# Side-chain swaps at a nanobody–protease interface

The target was the nickel-type superoxide dismutase maturation protease of Candidatus Terrybacteria, or possibly one domain of it: MLRRFRVEGHSMEPCFRWGDRVLVERWSFTKRWPREGEVVAVRHPFRRERVLIKRVACVWEDGQCFVIGENPSDSHDSRHFGAVQREDVIGRVWFRY

The starting binder was a nanobody (VHH): EVQLLESGGGLVQPGGSLRLSCAASGRTFSTYSMGWFRQAPGKGREFVATILSSNGRTYYGDSVKGRFTISRDNSKNTAYLQMNSLRAEDTAVYYCAAIDSSRSYGDSGVAKAYWGQGTQVTVSS

Predicted starting complex, target first:
Amino acid sequence: MLRRFRVEGHSMEPCFRWGDRVLVERWSFTKRWPREGEVVAVRHPFRRERVLIKRVACVWEDGQCFVIGENPSDSHDSRHFGAVQREDVIGRVWFRY
Amino acid sequence: EVQLLESGGGLVQPGGSLRLSCAASGRTFSTYSMGWFRQAPGKGREFVATILSSNGRTYYGDSVKGRFTISRDNSKNTAYLQMNSLRAEDTAVYYCAAIDSSRSYGDSGVAKAYWGQGTQVTVSS
């Protein structure tokens, strides 16, 4: 499965800017868990309509992912809402187009 | 690292067909996933199709599914886009992309994409 997203907000600057288009793939996560350093699309754990693009900072033993934005001054991430569950990880950002 | 050259664009009537080719330089072609993207004037780049290097699976944008077919021939270092049932909305510059998912993604954390120069497709009566 391959999904398209458009970046909104500044939490991943300078790596991703407002308006960047990305392809998000799920095939990497069919046979393994996310890894530290990967950029992922995640569903916000409390506002399920929100999709966030963040970097995996660490992965817990149960598969939960602690995700952090690249722009510390403008990122709402796991430092605020905790680790995300496996089912809330939509996929891995493949590349920007 | 890799250079891509698109060809096969041109003027075609609605309902017609074209086949685009994307020739890649280099011996690592088989390790790249290949994709086609398009951009109409004043619009952002749109995903059209991709074919994975790892298993050959294909994915298509919603607007072209059922009409376009991506393929590749690793012996010729070439990817193709067969475009059928063309519509005026398909008018755009079509770009080939090679995506290197096998390397470190650097500071961005994403795969490196290499782009061709584009080929114009115009669908008009």

The site centred on a target strand carrying Val93, Trp94 and Phe95, with Leu2, Phe16, Leu23, Trp27, Val39 and Tyr97 extending the hydrophobic surface and Arg55 adding a charged group. The nanobody engaged it through its CDR loops and framework. Numbering is sequential along each chain and follows no antibody scheme. All structures and binding effects described here were computed rather than measured.

## 1. Ile99Arg and Val110Met

The CDR3 swaps Ile99Arg and Val110Met were predicted to weaken binding severely against the starting design, which remained the incumbent. Binder Ile99 had rested on target Trp94 and Phe95, and binder Val110 on target Phe16, Val39, Val93 and Phe95. The variant could not be placed reliably, perhaps because arginine brought charge onto an aromatic patch.

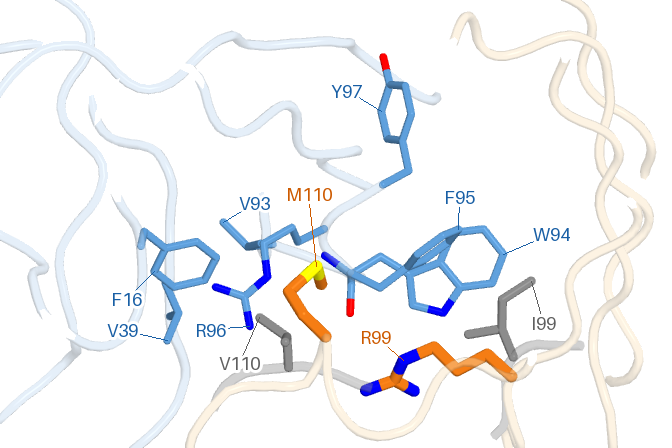
Ile99Arg and Val110Met on the earlier pose near target Phe16, Trp94 and Phe95, with old side chains gray, new ones orange and target residues blue. Throughout, dashed lines are the polar contacts of just the one model drawn; the discussion ignores those that don't recur across predictions.

## 2. Val110Ile and Ala111Ser

Val110Ile with Ala111Ser was predicted to improve binding, and this design became the incumbent. The larger isoleucine retained target Phe16, Val39 and Val93, though not Phe95 in this model. Serine preserved alanine's packing and backbone pairing with target Trp94 while adding a hydrogen bond to Arg92. Binder Gly109 also gained a backbone bond to target Val39. Either swap could have supplied the benefit.

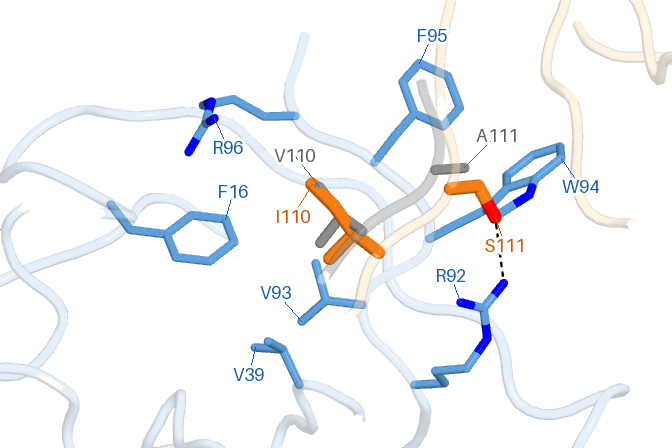
Val110Ile and Ala111Ser beside target Phe16, Val39, Arg92 and Trp94.

## 3. Tyr59Val and Ser111Tyr

Together, Tyr59Val and Ser111Tyr were predicted to be highly damaging. Binder Tyr59, in CDR2, had covered target Leu2 and Trp27, while binder Ser111 lay against target Arg92 and Trp94. No dependable complex emerged, but valine may have been too short for the former site, or tyrosine too bulky for the latter.

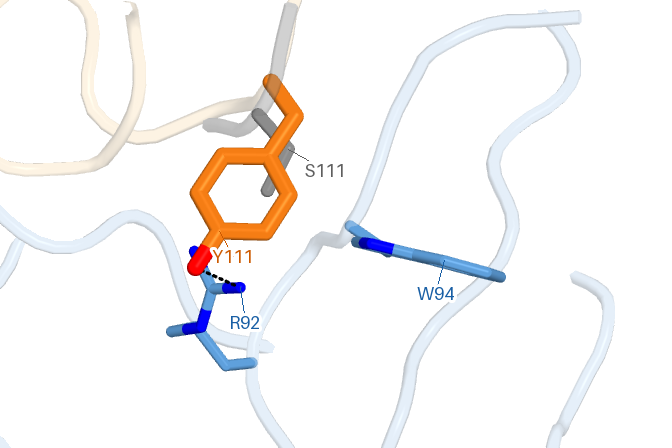
Ser111Tyr with target Arg92 and Trp94.

## 4. Tyr59Arg and Asp107Val

The design carrying Tyr59Arg and Asp107Val was predicted to bind far more weakly. It put a cation in place of the ring beside target Leu2 and Trp27, and a branched side chain where the CDR3 backbone had bonded to target Arg55. Either change might have been unfavourable, but the binding geometry was too uncertain to tell.

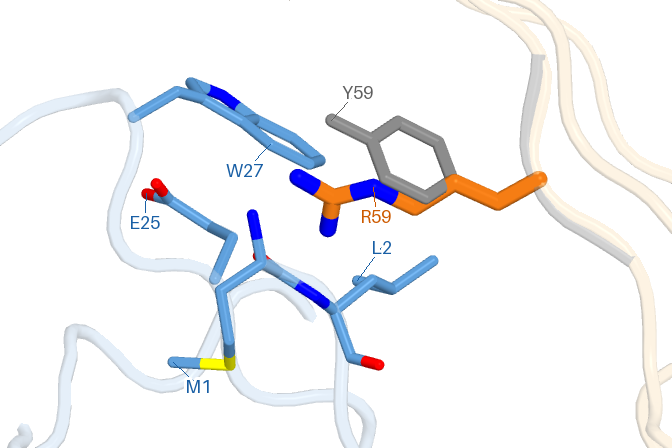
Tyr59Arg overlaid on the earlier pose, with target Met1, Leu2, Glu25 and Trp27.

## 5. Leu52Gly and Ser111Gly

Leu52Gly and Ser111Gly were predicted to diminish binding sharply. Removing the CDR2 leucine ended its contact with target Trp27 and Trp94. Binder Gly111 retained only the backbone pairing with target Trp94, and binder Gly109 lost its bond to target Val39. Backbone pairing alone apparently could not compensate for the missing side chains.

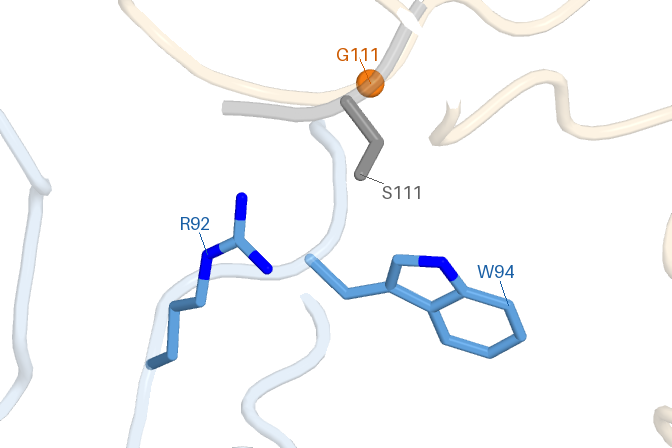
Ser111Gly beside target Arg92 and Trp94.

## 6. Ile99Val and Gly109Leu

Combining Ile99Val with Gly109Leu was predicted to impair binding greatly. Valine still reached target Trp94 and Phe95, but leucine only grazed target Gly37 and lacked glycine's bond to Val39. Binder Ser108 also released target Arg55. The loop may have needed a backbone shape that glycine adopts most easily.

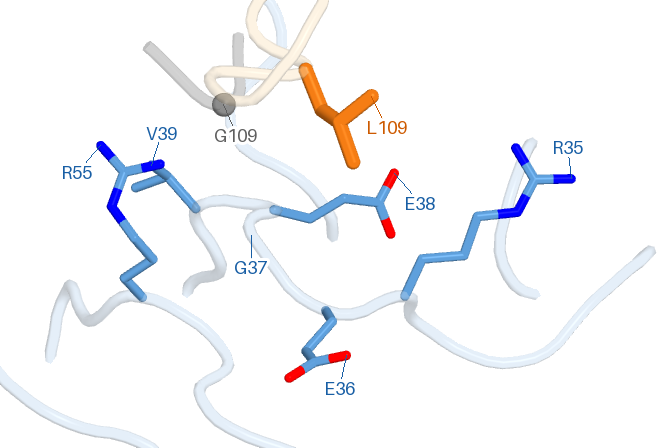
Gly109Leu near target Gly37, Val39 and Arg55.

## 7. Ser104Pro and Tyr105Phe

Ser104Pro and Tyr105Phe were predicted to strengthen binding, and both passed into the new incumbent. Serine had only brushed target Glu38 and Arg92, and tyrosine had lacked a stable partner. Now the proline backbone hydrogen-bonded to Arg92, and phenylalanine lay across target Arg35, Gly37 and Glu38. Proline's rigidity may have organised CDR3, although neither swap was tested alone.

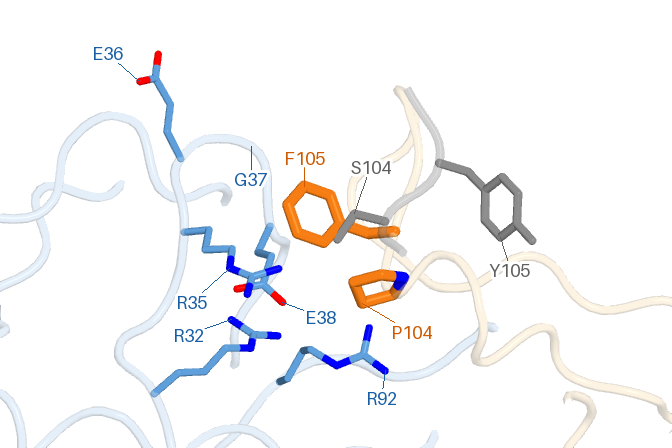
Ser104Pro and Tyr105Phe near target Arg35, Gly37, Glu38 and Arg92, with the old binder overlaid on the new pose.

## 8. Thr50Glu and Ser108Pro

Thr50Glu with Ser108Pro was predicted to weaken binding drastically. Binder Thr50, in CDR2, had touched target Trp94, and the backbone of binder Ser108 had bonded to target Arg55. The modelled arrangement was unreliable, so a buried carboxylate and a proline-distorted loop remained only possible explanations.

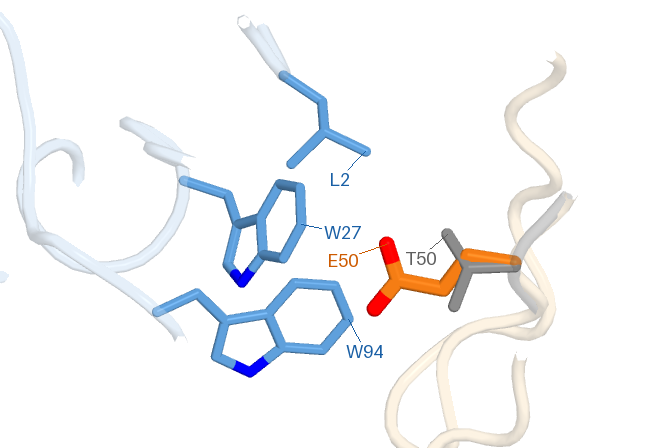
Thr50Glu on the earlier pose, with target Leu2, Trp27 and Trp94.

## 9. Leu52Gly and Asp107Gln

Leu52Gly paired with Asp107Gln was predicted to be severely damaging. Glycine again gave up contact with target Trp27 and Trp94, while glutamine made only glancing contact with target Arg55 in place of the backbone bond. The repeated decline suggested that the leucine mattered, though its removal was never isolated.

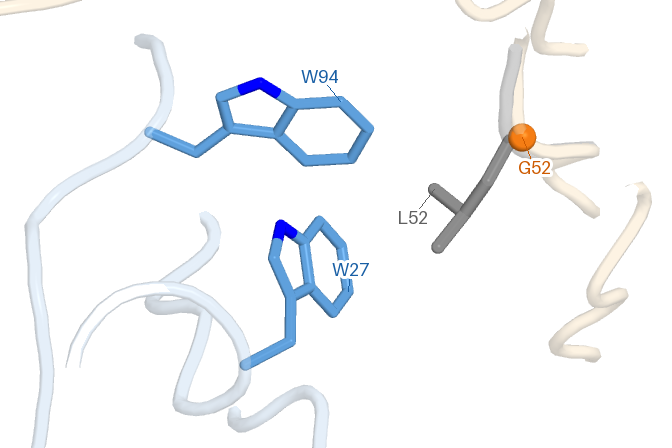
Leu52Gly beside target Trp27 and Trp94.

## 10. Ser108Thr and Gly109Arg

With Ser108Thr and Gly109Arg, the nanobody was predicted to bind much more weakly. Threonine kept the backbone bond to target Arg55 and added contact with Cys15 and Phe16. Arginine, however, forfeited the pairing with target Val39 and approached Arg55, probably causing repulsion. Binder Pro104 and Phe105 also lost contacts, which new hydrogen bonds to target Trp94 apparently did not offset.

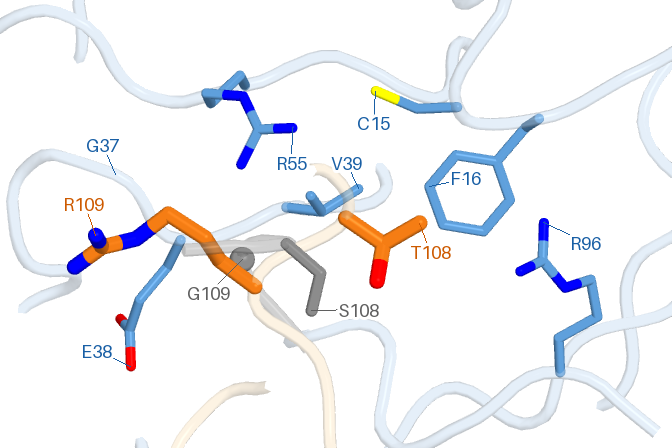
Ser108Thr and Gly109Arg with target Cys15, Phe16, Val39 and Arg55.

## 11. Tyr59Gln and Pro104Asp

Tyr59Gln and Pro104Asp were predicted to impair binding. Glutamine retained target Leu2 but exchanged Trp27 for Met1. Aspartate lacked proline's bond to target Arg92, and binder Phe105 slipped off target Gly37. Reduced aromatic packing or a looser loop could each have contributed.

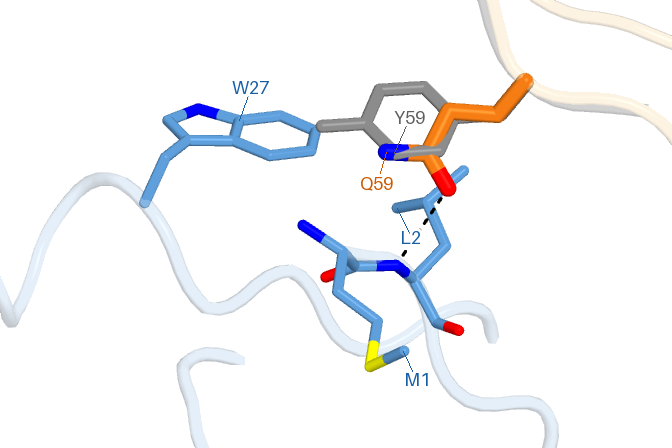
Tyr59Gln near target Met1, Leu2 and Trp27.

## 12. Ile110Tyr and Ser111Thr

The swaps Ile110Tyr and Ser111Thr were predicted to diminish binding greatly. In the incumbent, isoleucine reached target Phe16, Val39, Val93 and Phe95, whereas tyrosine kept only Phe16 and Val93. Binder Asp107 also lost its bond to target Arg55. Since threonine preserved serine's interactions and added a bond to the target Trp94 backbone, a poorly fitting tyrosine seemed the likelier cause.

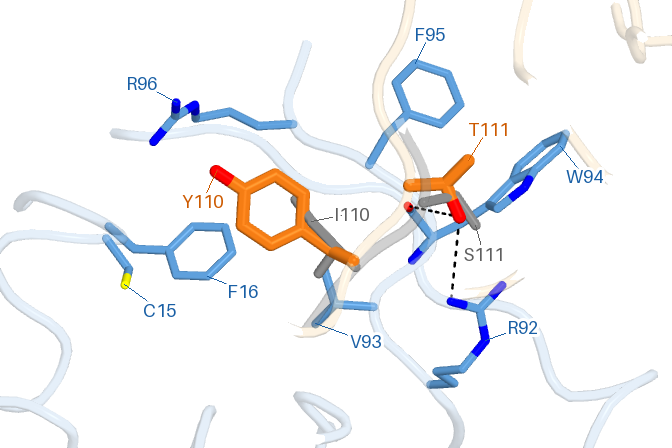
Ile110Tyr and Ser111Thr beside target Phe16, Arg92, Val93 and Trp94.

## 13. Tyr59Phe and Phe105Asn

Tyr59Phe and Phe105Asn were predicted to be tolerated, leaving binding about level, and the incumbent was retained. Binder Phe59 still covered target Leu2 and Trp27, suggesting that the hydroxyl was dispensable. Asparagine traded contact with target Arg35 and Gly37 for hydrogen bonds to Glu38 and Arg92. These may also have offset binder Asp107 releasing target Arg55 and binder Ile110 leaving target Phe95.

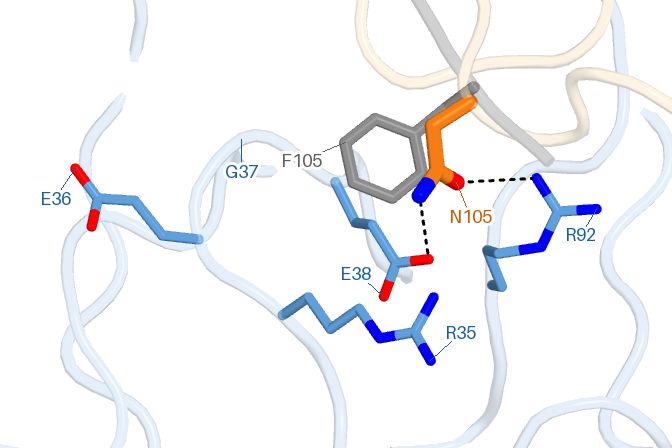
Phe105Asn with target Arg35, Gly37, Glu38 and Arg92.

## 14. Ser111Gly and Ala113Leu

Ser111Gly with Ala113Leu was predicted to weaken binding severely. Glycine again kept only the backbone pairing with target Trp94. Leucine extended alanine's contact with target Phe95 to Tyr97, but binder Phe37, Arg45 and Pro104 parted from target Leu23, Tyr97 and Arg92, respectively. The added bulk may have shifted the nanobody, despite a new bond from binder Ser101 to target Trp94.

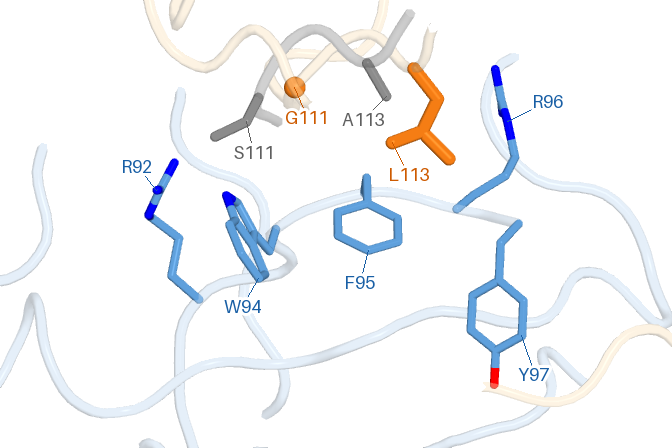
Ser111Gly and Ala113Leu near target Arg92, Trp94, Phe95 and Tyr97.

## 15. Asp107Trp and Ser111Asp

Asp107Trp and Ser111Asp were predicted to be very damaging. Tryptophan merely skimmed target Gly37 and Arg55, while the new aspartate left target Arg92 and Trp94 for a salt bridge with Arg96. Binder residues 107 to 109 lost their backbone bonds to target Arg55 and Val39, suggesting that the ion pair could not compensate for a dislodged loop.

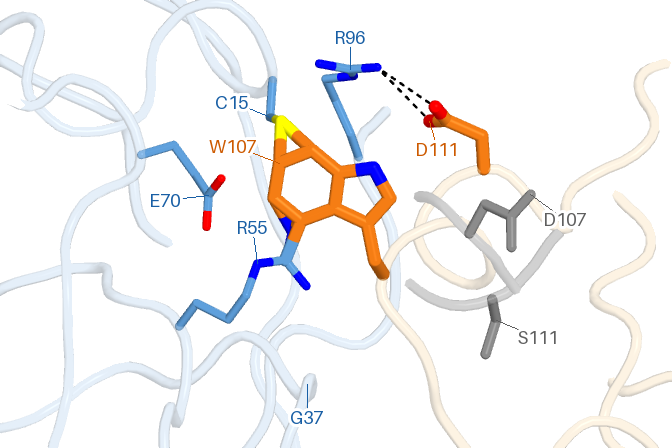
Asp107Trp and Ser111Asp near target Gly37, Arg55 and Arg96, with the old binder overlaid on the new pose.

## 16. Pro104Glu and Asp107Tyr

The design with Pro104Glu and Asp107Tyr was predicted to bind more weakly. Tyrosine maintained the backbone bond to target Arg55, but glutamate lost proline's bond to target Arg92, and binder Phe105 left target Arg35 and Glu38. As in design 11, removing proline may have unsettled the neighbouring ring.

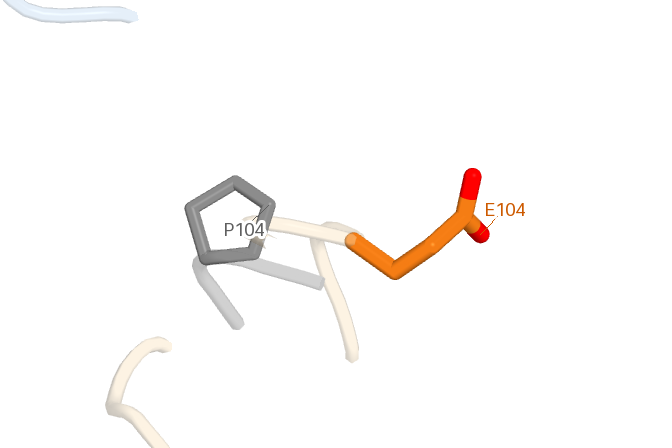
Pro104Glu with the old binder overlaid on the new pose and no target residue near enough to draw.

## 17. Phe105Tyr and Gly109Tyr

Phe105Tyr and Gly109Tyr were predicted to diminish binding. Unlike phenylalanine, binder Tyr105 found no lasting contact, and binder Pro104 released target Arg92. Binder Tyr109 met target Gly37 and Glu38 and bonded through its backbone to Arg92, but lacked the Val39 pairing. Its ring may have displaced residue 105 from that patch.

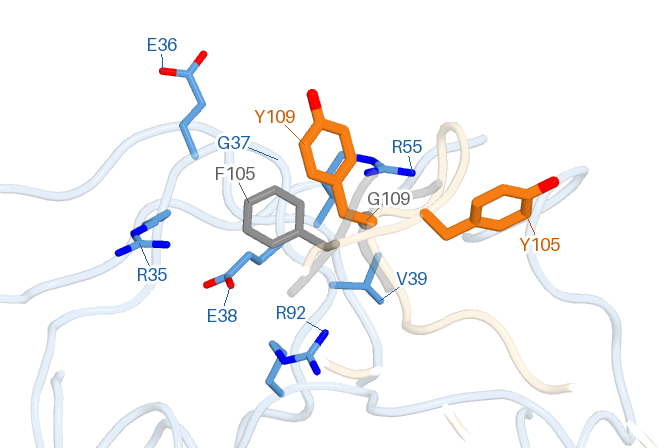
Phe105Tyr and Gly109Tyr beside target Gly37, Glu38, Val39 and Arg92.

## The final design and the target's preferences

Design 7 was the best overall, carrying Ser104Pro, Tyr105Phe, Val110Ile and Ala111Ser, and was predicted to bind far more tightly than the starting nanobody: EVQLLESGGGLVQPGGSLRLSCAASGRTFSTYSMGWFRQAPGKGREFVATILSSNGRTYYGDSVKGRFTISRDNSKNTAYLQMNSLRAEDTAVYYCAAIDSSRPFGDSGISKAYWGQGTQVTVSS

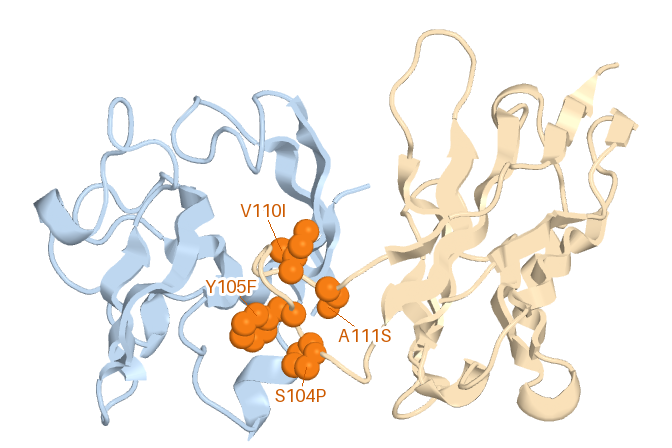
The final complex, with the target pale blue, the binder pale orange and side chains differing from the start as orange spheres.

The predictions favoured broad hydrophobic coverage of target Trp94, Phe95 and their surroundings. Binder Ser33, Thr50, Leu52 and Ile99 enclosed the tryptophan, while binder Phe37, Arg45, Phe47, Ala113 and Trp115 covered the patch around target Leu23, Phe95 and Tyr97. An aromatic ring at binder position 59 suited target Leu2 and Trp27, and binder Asp62 formed a salt bridge with target Arg4.

In CDR3, the predictions favoured side chains compatible with backbone hydrogen bonding to the target: proline at 104, aspartate and serine at 107 and 108, glycine at 109, a branched aliphatic residue at 110 and a small hydroxyl-bearing residue at 111. Position 105 accommodated either phenylalanine packing or asparagine hydrogen bonding.

Because the swaps came in pairs, these individual preferences remained inferences. Within that limit, the predictions argued against charge at binder positions 50 and 99, glycine at 52 or 111, a side chain at 109, aspartate at 111, and bulky replacements at 110, 111 or 113.